The binder covers a surface of the bacterial plasmid stabilization system protein made up of an N-terminal strand and the neighboring helices. The strand offers backbone hydrogen bonds, while the helices present hydrophobic side chains among polar and charged ones.

Target sequence: MAVTLKIHELAHQELLDAIAWYNEIQSGLGKRFQETIMLQIQKIKQHPTWFPRETIEVFKAYVPRFPYKIIYSVNDEAITIWAIAHLHRKPSYWQSREKS

Starting design, a 93-residue minibinder: MSAAQRRRFARFGRRATDYLAAHGVPIEFHPRSPESFDIFLGLVNIDGNEAQYEVLLDFLESPDDDDDEDLREMLRYARRYVRRELRRIRRRQ

The two are predicted to dock like this:
Amino acid sequence: MAVTLKIHELAHQELLDAIAWYNEIQSGLGKRFQETIMLQIQKIKQHPTWFPRETIEVFKAYVPRFPYKIIYSVNDEAITIWAIAHLHRKPSYWQSREKS
Amino acid sequence: MSAAQRRRFARFGRRATDYLAAHGVPIEFHPRSPESFDIFLGLVNIDGNEAQYEVLLDFLESPDDDDDEDLREMLRYARRYVRRELRRIRRRQ
């Protein structure tokens, strides 16, 4: 009934790494990043096709105030977060994750 | 964190995820550390409603005889967080 929210393990690790990195820059900044990510995931859940496509099958949601985008896909069973991608990473570096 | 501690957190995370899914809270995210469990709490909180928090609290208050100090501390934090959110939700209703 409710669509499953799935977080790919490498996206999980990217989120942990980014939070730790921001906390090293300034105390509390990692928490603000995490909160911003959660709000963006909330918008993705409420409006799955609201954000631009990265590919035919995959969407991107830019993260306000941080140089990141959330890479995700949507079907009738799940919303899958494939990456928490820094904007300076190679385009489409996460594509192999769709097959794991 | 030691290999044994990582395994304990991972097992706890799988149990949490499975319990929530069995009770209508379908999130596929397997916390494996205190930091990732904080992320997990945030994911449950996205559209947090009273029923979802009650399911999570029921899981968190289940007996746990694990002797891992980091896990016990994480559980104390998680229980406080969820109880606070439940009070907040109930006051709005």

All structures here are computed, and each reported effect comes from a prediction of interface quality, not a measurement.

At the start, binder Pro26 and Glu28 pair through their backbones with the target strand at Leu5 and Ile7, and binder Phe29 rests against target Ile7 and His12. The binder's second helix lays Ser36, Ile39 and Leu43 across the target helices. In the following loop, Ile46 nestles among target Met38, Ile41, Gln42 and Lys45, and Asp47 forms a salt bridge with that lysine.

The first candidate combines His30Asn, Arg32Trp and Gln52Asn, and is expected to be a stronger binder. In the loop after the binder's strand, Arg32 had a salt bridge to target Glu9 and hydrogen bonds to target His12 and Gln13. Tryptophan instead lies against target His12 and Leu16, suggesting that covering nonpolar surface repays the lost polar bonds. Binder Asn30 only grazes the target and Asn52 makes no lasting contact, while Glu28 loses a salt bridge to target Lys6 and gains contact with Thr4. No substitution can be credited alone, and all three enter the working design.

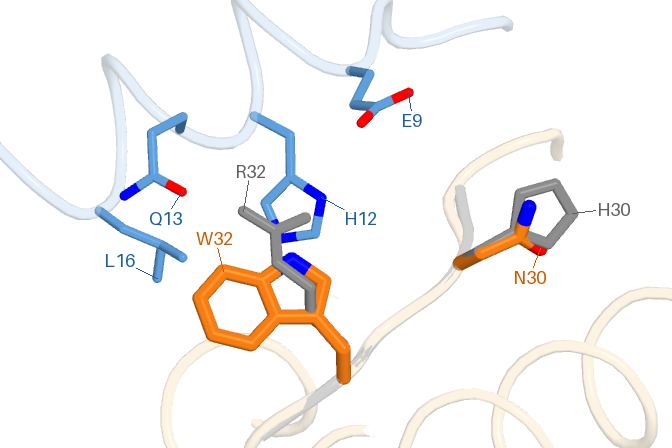
Arg32Trp and His30Asn near target Glu9, His12, Gln13 and Leu16, with old side chains gray, new ones orange and target residues blue. These views use one predicted model apiece and draw its polar contacts as dashes; a bond that most other predictions lack is treated as absent in the text.

Gly48Lys is predicted to destabilize the complex greatly. This loop glycine has no persistent target contact, yet the candidate cannot be placed reliably. Glycine allows backbone angles that other residues resist, so it may shape the loop carrying binder Ile46 and Asp47.

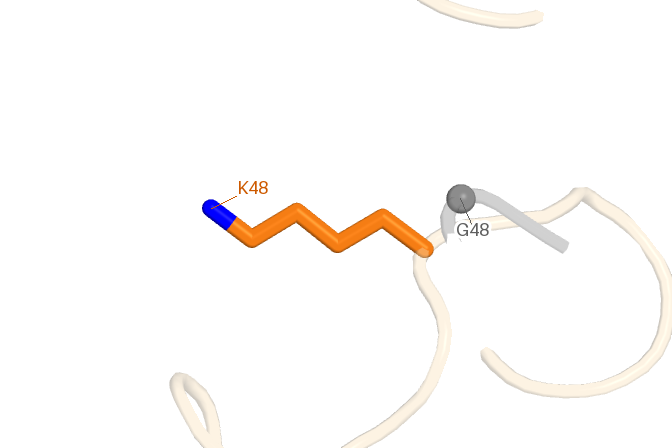
Gly48Lys laid onto the working design's pose, with no target residue close enough to draw.

With Phe29His, in the binder's strand, predicted binding is much weaker. Phenylalanine sat against target Ile7 and His12, whereas histidine leaves the binding mode uncertain. Its smaller, more polar ring is probably a poor partner for the isoleucine.

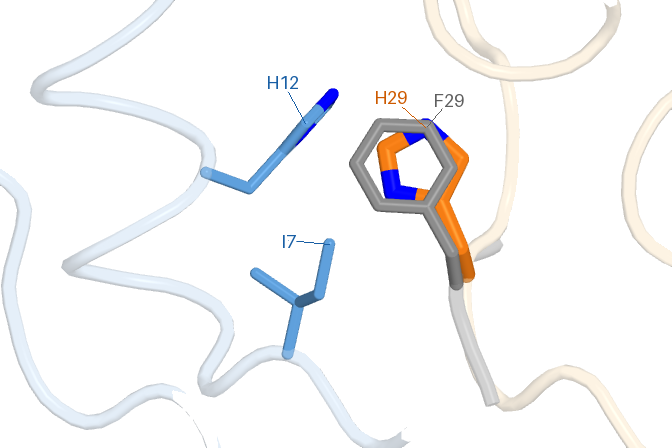
Phe29His beside target Ile7 and His12.

Arg7Ala and Thr17Val in the binder's first helix, with Ala51Arg in its third, are predicted to stabilize the complex. None touches the target consistently, before or after. Elsewhere, binder Ile46 regains contact with target Lys45, and binder Ile39 loses one it had picked up with Met38. These small shifts do not explain the gain. All three substitutions join the working design.

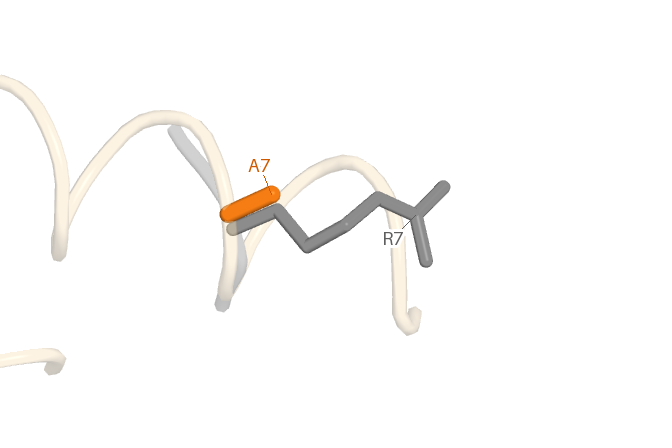
Arg7Ala, with no target residue near enough to show.

The candidate with Ile27Leu, Asn30Lys and Trp32Gly is expected to be a much weaker binder. Glycine gives up the tryptophan's contacts with target His12 and Leu16, while binder Leu27 and Lys30 make little or no contact. The binder shifts, and its Glu28, Ser36 and Ile46 lose their respective contacts with target Thr4, His12 and Met38. Removing the large ring is a plausible cause, though it is not tested alone.

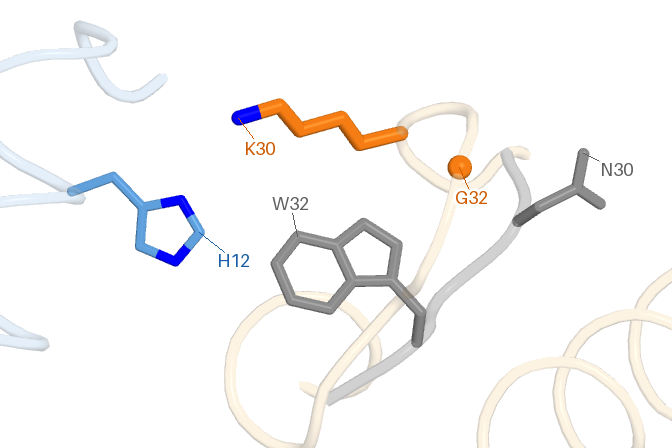
Trp32Gly and Asn30Lys near target His12, with the old binder laid onto the new pose.

Together, Pro26Ser, Ile27Met and Asp38Met are predicted to be very harmful. Proline lay against target Ala2 and Thr4 and made a backbone hydrogen bond with Leu5; serine offers only a hydrogen bond to Thr4. Binder Met27 merely brushes the target strand, Met38 of the binder holds target Gln34 through a backbone hydrogen bond, and binder Glu28 loses contact with Thr4. A frayed strand pairing may account for the loss.

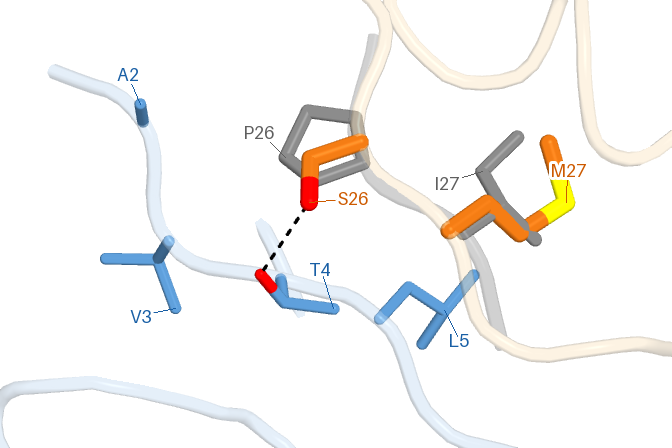
Pro26Ser and Ile27Met along target Ala2, Val3, Thr4 and Leu5.

Gly42Leu, in the binder's second helix, makes predicted binding much weaker. The glycine just reaches target Met38, and with leucine no dependable arrangement emerges. The helix may approach the target too closely here to admit a bulky side chain.

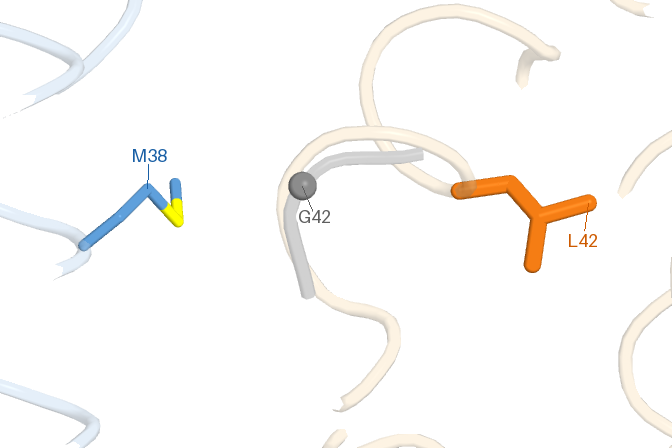
Gly42Leu laid onto the working design's pose, next to target Met38.

Gly42Ile is predicted to destabilize the complex severely. The light contact with target Met38 again gives way to an uncertain placement. Two differently branched hydrophobic residues fare alike, which points to a lack of room.

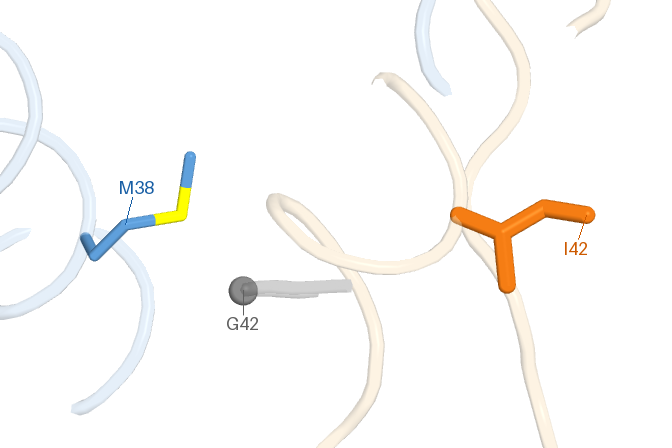
Gly42Ile superimposed on the working design's pose, with target Met38.

Glu35His, Leu43Phe and Ile46Thr yield what is expected to be a far weaker binder. Binder Glu35 only skimmed target Leu16, but Leu43 and Ile46 both pressed on target Met38, with Ile46 also reaching Ile41, Gln42 and Lys45. The new contacts cannot be trusted. A bulkier ring and a smaller, polar threonine could each upset this hydrophobic cluster.

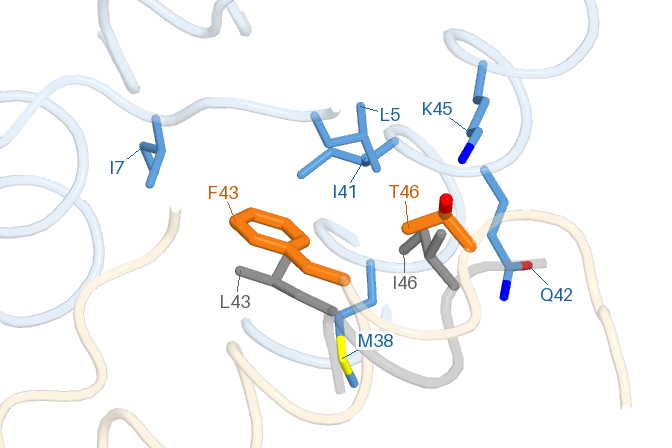
Ile46Thr and Leu43Phe among target Leu5, Ile7, Met38, Ile41, Gln42 and Lys45.

For Pro26Phe, Glu28Ile and Ile46Val, predicted binding is much weaker. The backbone pairing with the target strand survives, but binder Phe26 lacks proline's contact with target Ala2. Binder Val46, one carbon smaller than isoleucine, keeps target Ile41 and Gln42 while losing Met38 and Lys45. Intact backbone bonds apparently cannot make up for poorer side-chain fit.

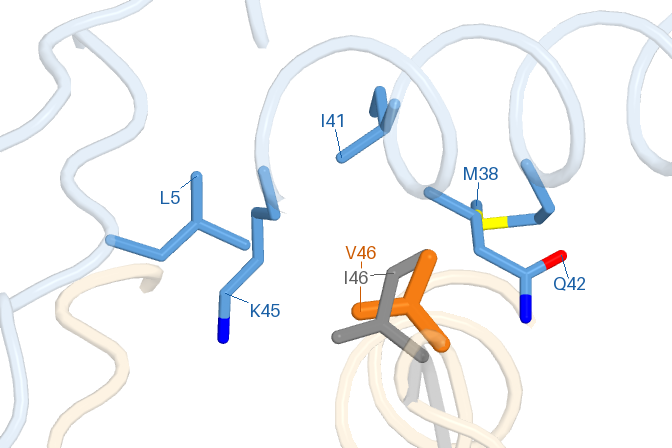
Ile46Val with target Leu5, Met38, Ile41, Gln42 and Lys45.

Asp47Glu is predicted to be very harmful. The loop aspartate formed a salt bridge with target Lys45, and although glutamate keeps the charge, the candidate finds no convincing position. The extra methylene may misplace the carboxylate or disturb the loop.

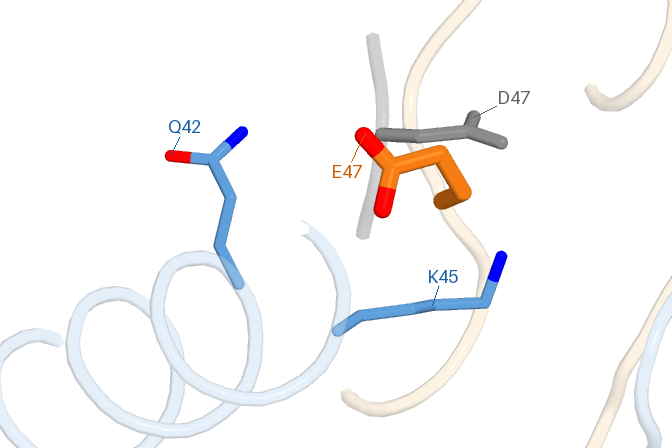
Asp47Glu laid onto the working design's pose, near target Gln42 and Lys45.

Asn30Ser, Ile39Phe and Gly42Gln are jointly predicted to destabilize the complex greatly. Binder Ile39 fitted against target Leu15, Leu16 and Ile19, while the other two positions made only glancing contact. No reliable complex is modelled afterward. Crowding along the second helix would agree with the other Gly42 substitutions, but any of the three could contribute.

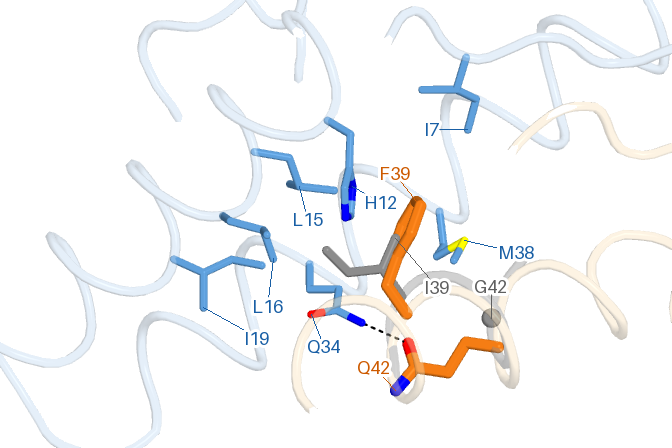
Ile39Phe and Gly42Gln facing target residues including Leu15, Leu16, Ile19 and Met38.

The Phe29Asp candidate is expected to be a much weaker binder. The ring that covered target Ile7 and His12 is gone, and the binder's placement becomes doubtful. Burying a carboxylate is costly, and this result, like that for histidine, suggests the site needs a nonpolar side chain.

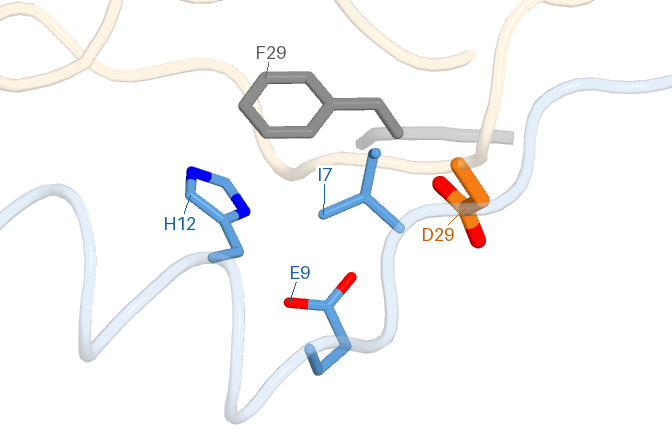
Phe29Asp overlaid on the working design's pose, with target Ile7, Glu9 and His12.

With Asp38Tyr, Ile39Lys and Leu43Met, all in the binder's second helix, predicted binding is far weaker. The old residues supplied a hydrogen bond to target Gln34 and nonpolar contact with target Leu15, Leu16, Ile19 and Met38; where the new ones sit is unresolved. A charged lysine in that hydrophobic patch is a likely, though unisolated, cause.

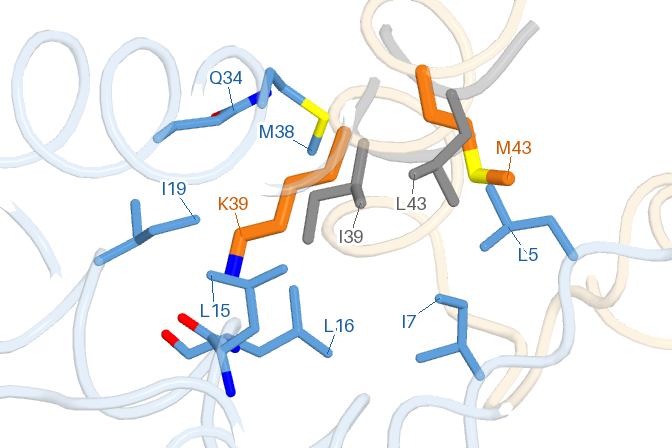
Ile39Lys and Leu43Met laid onto the working design's pose, with target residues including Leu15, Leu16, Ile19 and Met38.

Asn30Ser alone is predicted to be very harmful. This strand asparagine has only marginal contact with target Glu9 and His12, yet serine leaves no well-defined complex. The contacts do not explain this. It does mean that the earlier candidate containing Asn30Ser says little about Ile39Phe.

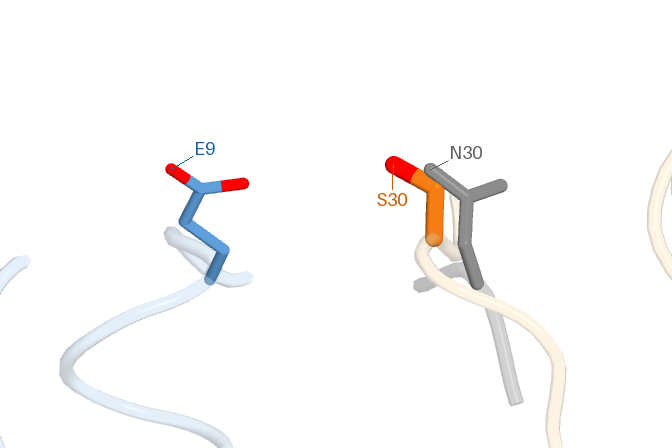
Asn30Ser near target Glu9.

Pro26Met, Glu28Tyr and Phe29Met are predicted to destabilize the complex. Binder Met26 loses contact with target Ala2, but the strand pairing holds and binder Tyr28 still lies against target Thr4 and Lys6. Binder Met29 keeps target Ile7 and His12, and Ile39 gains target Met38. The loss is milder than with histidine or aspartate at position 29, perhaps because methionine is nonpolar.

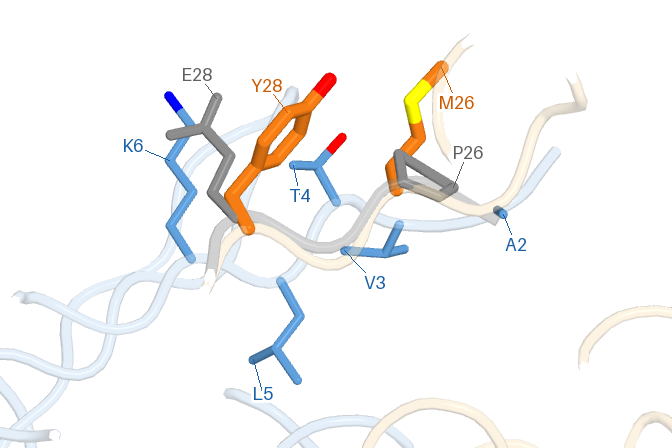
Glu28Tyr and Pro26Met along target Ala2 through Lys6.

Tyr53Leu, in the binder's third helix, is predicted to be helpful. Neither residue makes sustained contact with the target. Binder Ile39 gains contact with target Met38, while binder Trp32 loses target His12. The effect is presumably indirect, perhaps through the binder's own packing, and the substitution joins the working design.

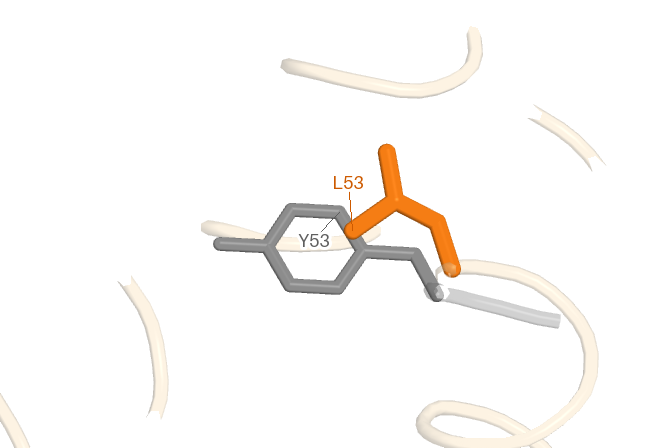
Tyr53Leu, with no target residue close enough to appear.

The best design overall carries Arg7Ala, Thr17Val, His30Asn, Arg32Trp, Ala51Arg, Gln52Asn and Tyr53Leu. It is expected to be a much stronger binder than the starting design, and its interface is modelled with confidence.

Final sequence: MSAAQRARFARFGRRAVDYLAAHGVPIEFNPWSPESFDIFLGLVNIDGNERNLEVLLDFLESPDDDDDEDLREMLRYARRYVRRELRRIRRRQ

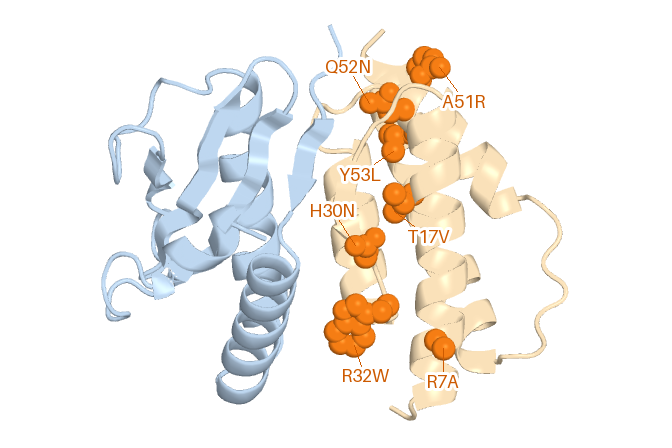
The whole final complex, with the target pale blue, the binder pale orange and side chains that differ from the start as orange spheres.

Against this target, the predictions favor a binder that pairs its backbone with target Leu5 and Ile7 and covers the adjacent helices with closely fitting nonpolar side chains. Along the target strand, that means binder Pro26 against Ala2 and Thr4, backbone bonds from position 28, and Phe29 against Ile7 and His12. Over the helices, it means binder Trp32 and Ser36 on target Leu16, Ile39 in the patch around target Leu15 and Ile19, and Leu43 and Ile46 around target Met38. Polar contacts complete the interface, with binder Asp38 bonding to target Gln34 and the short Asp47 side chain meeting target Lys45.

The predictions disfavor polar residues at binder position 29, bulk at Gly42, lysine at Gly48, and even the conservative Asn30Ser and Asp47Glu. Shrinking Trp32 or Ile46, replacing Pro26 and charging Ile39 also look unfavorable, though only from combined substitutions. Positions away from the interface deserve attention too, since changes in the binder's first and third helices strengthen predicted binding without lasting target contacts of their own.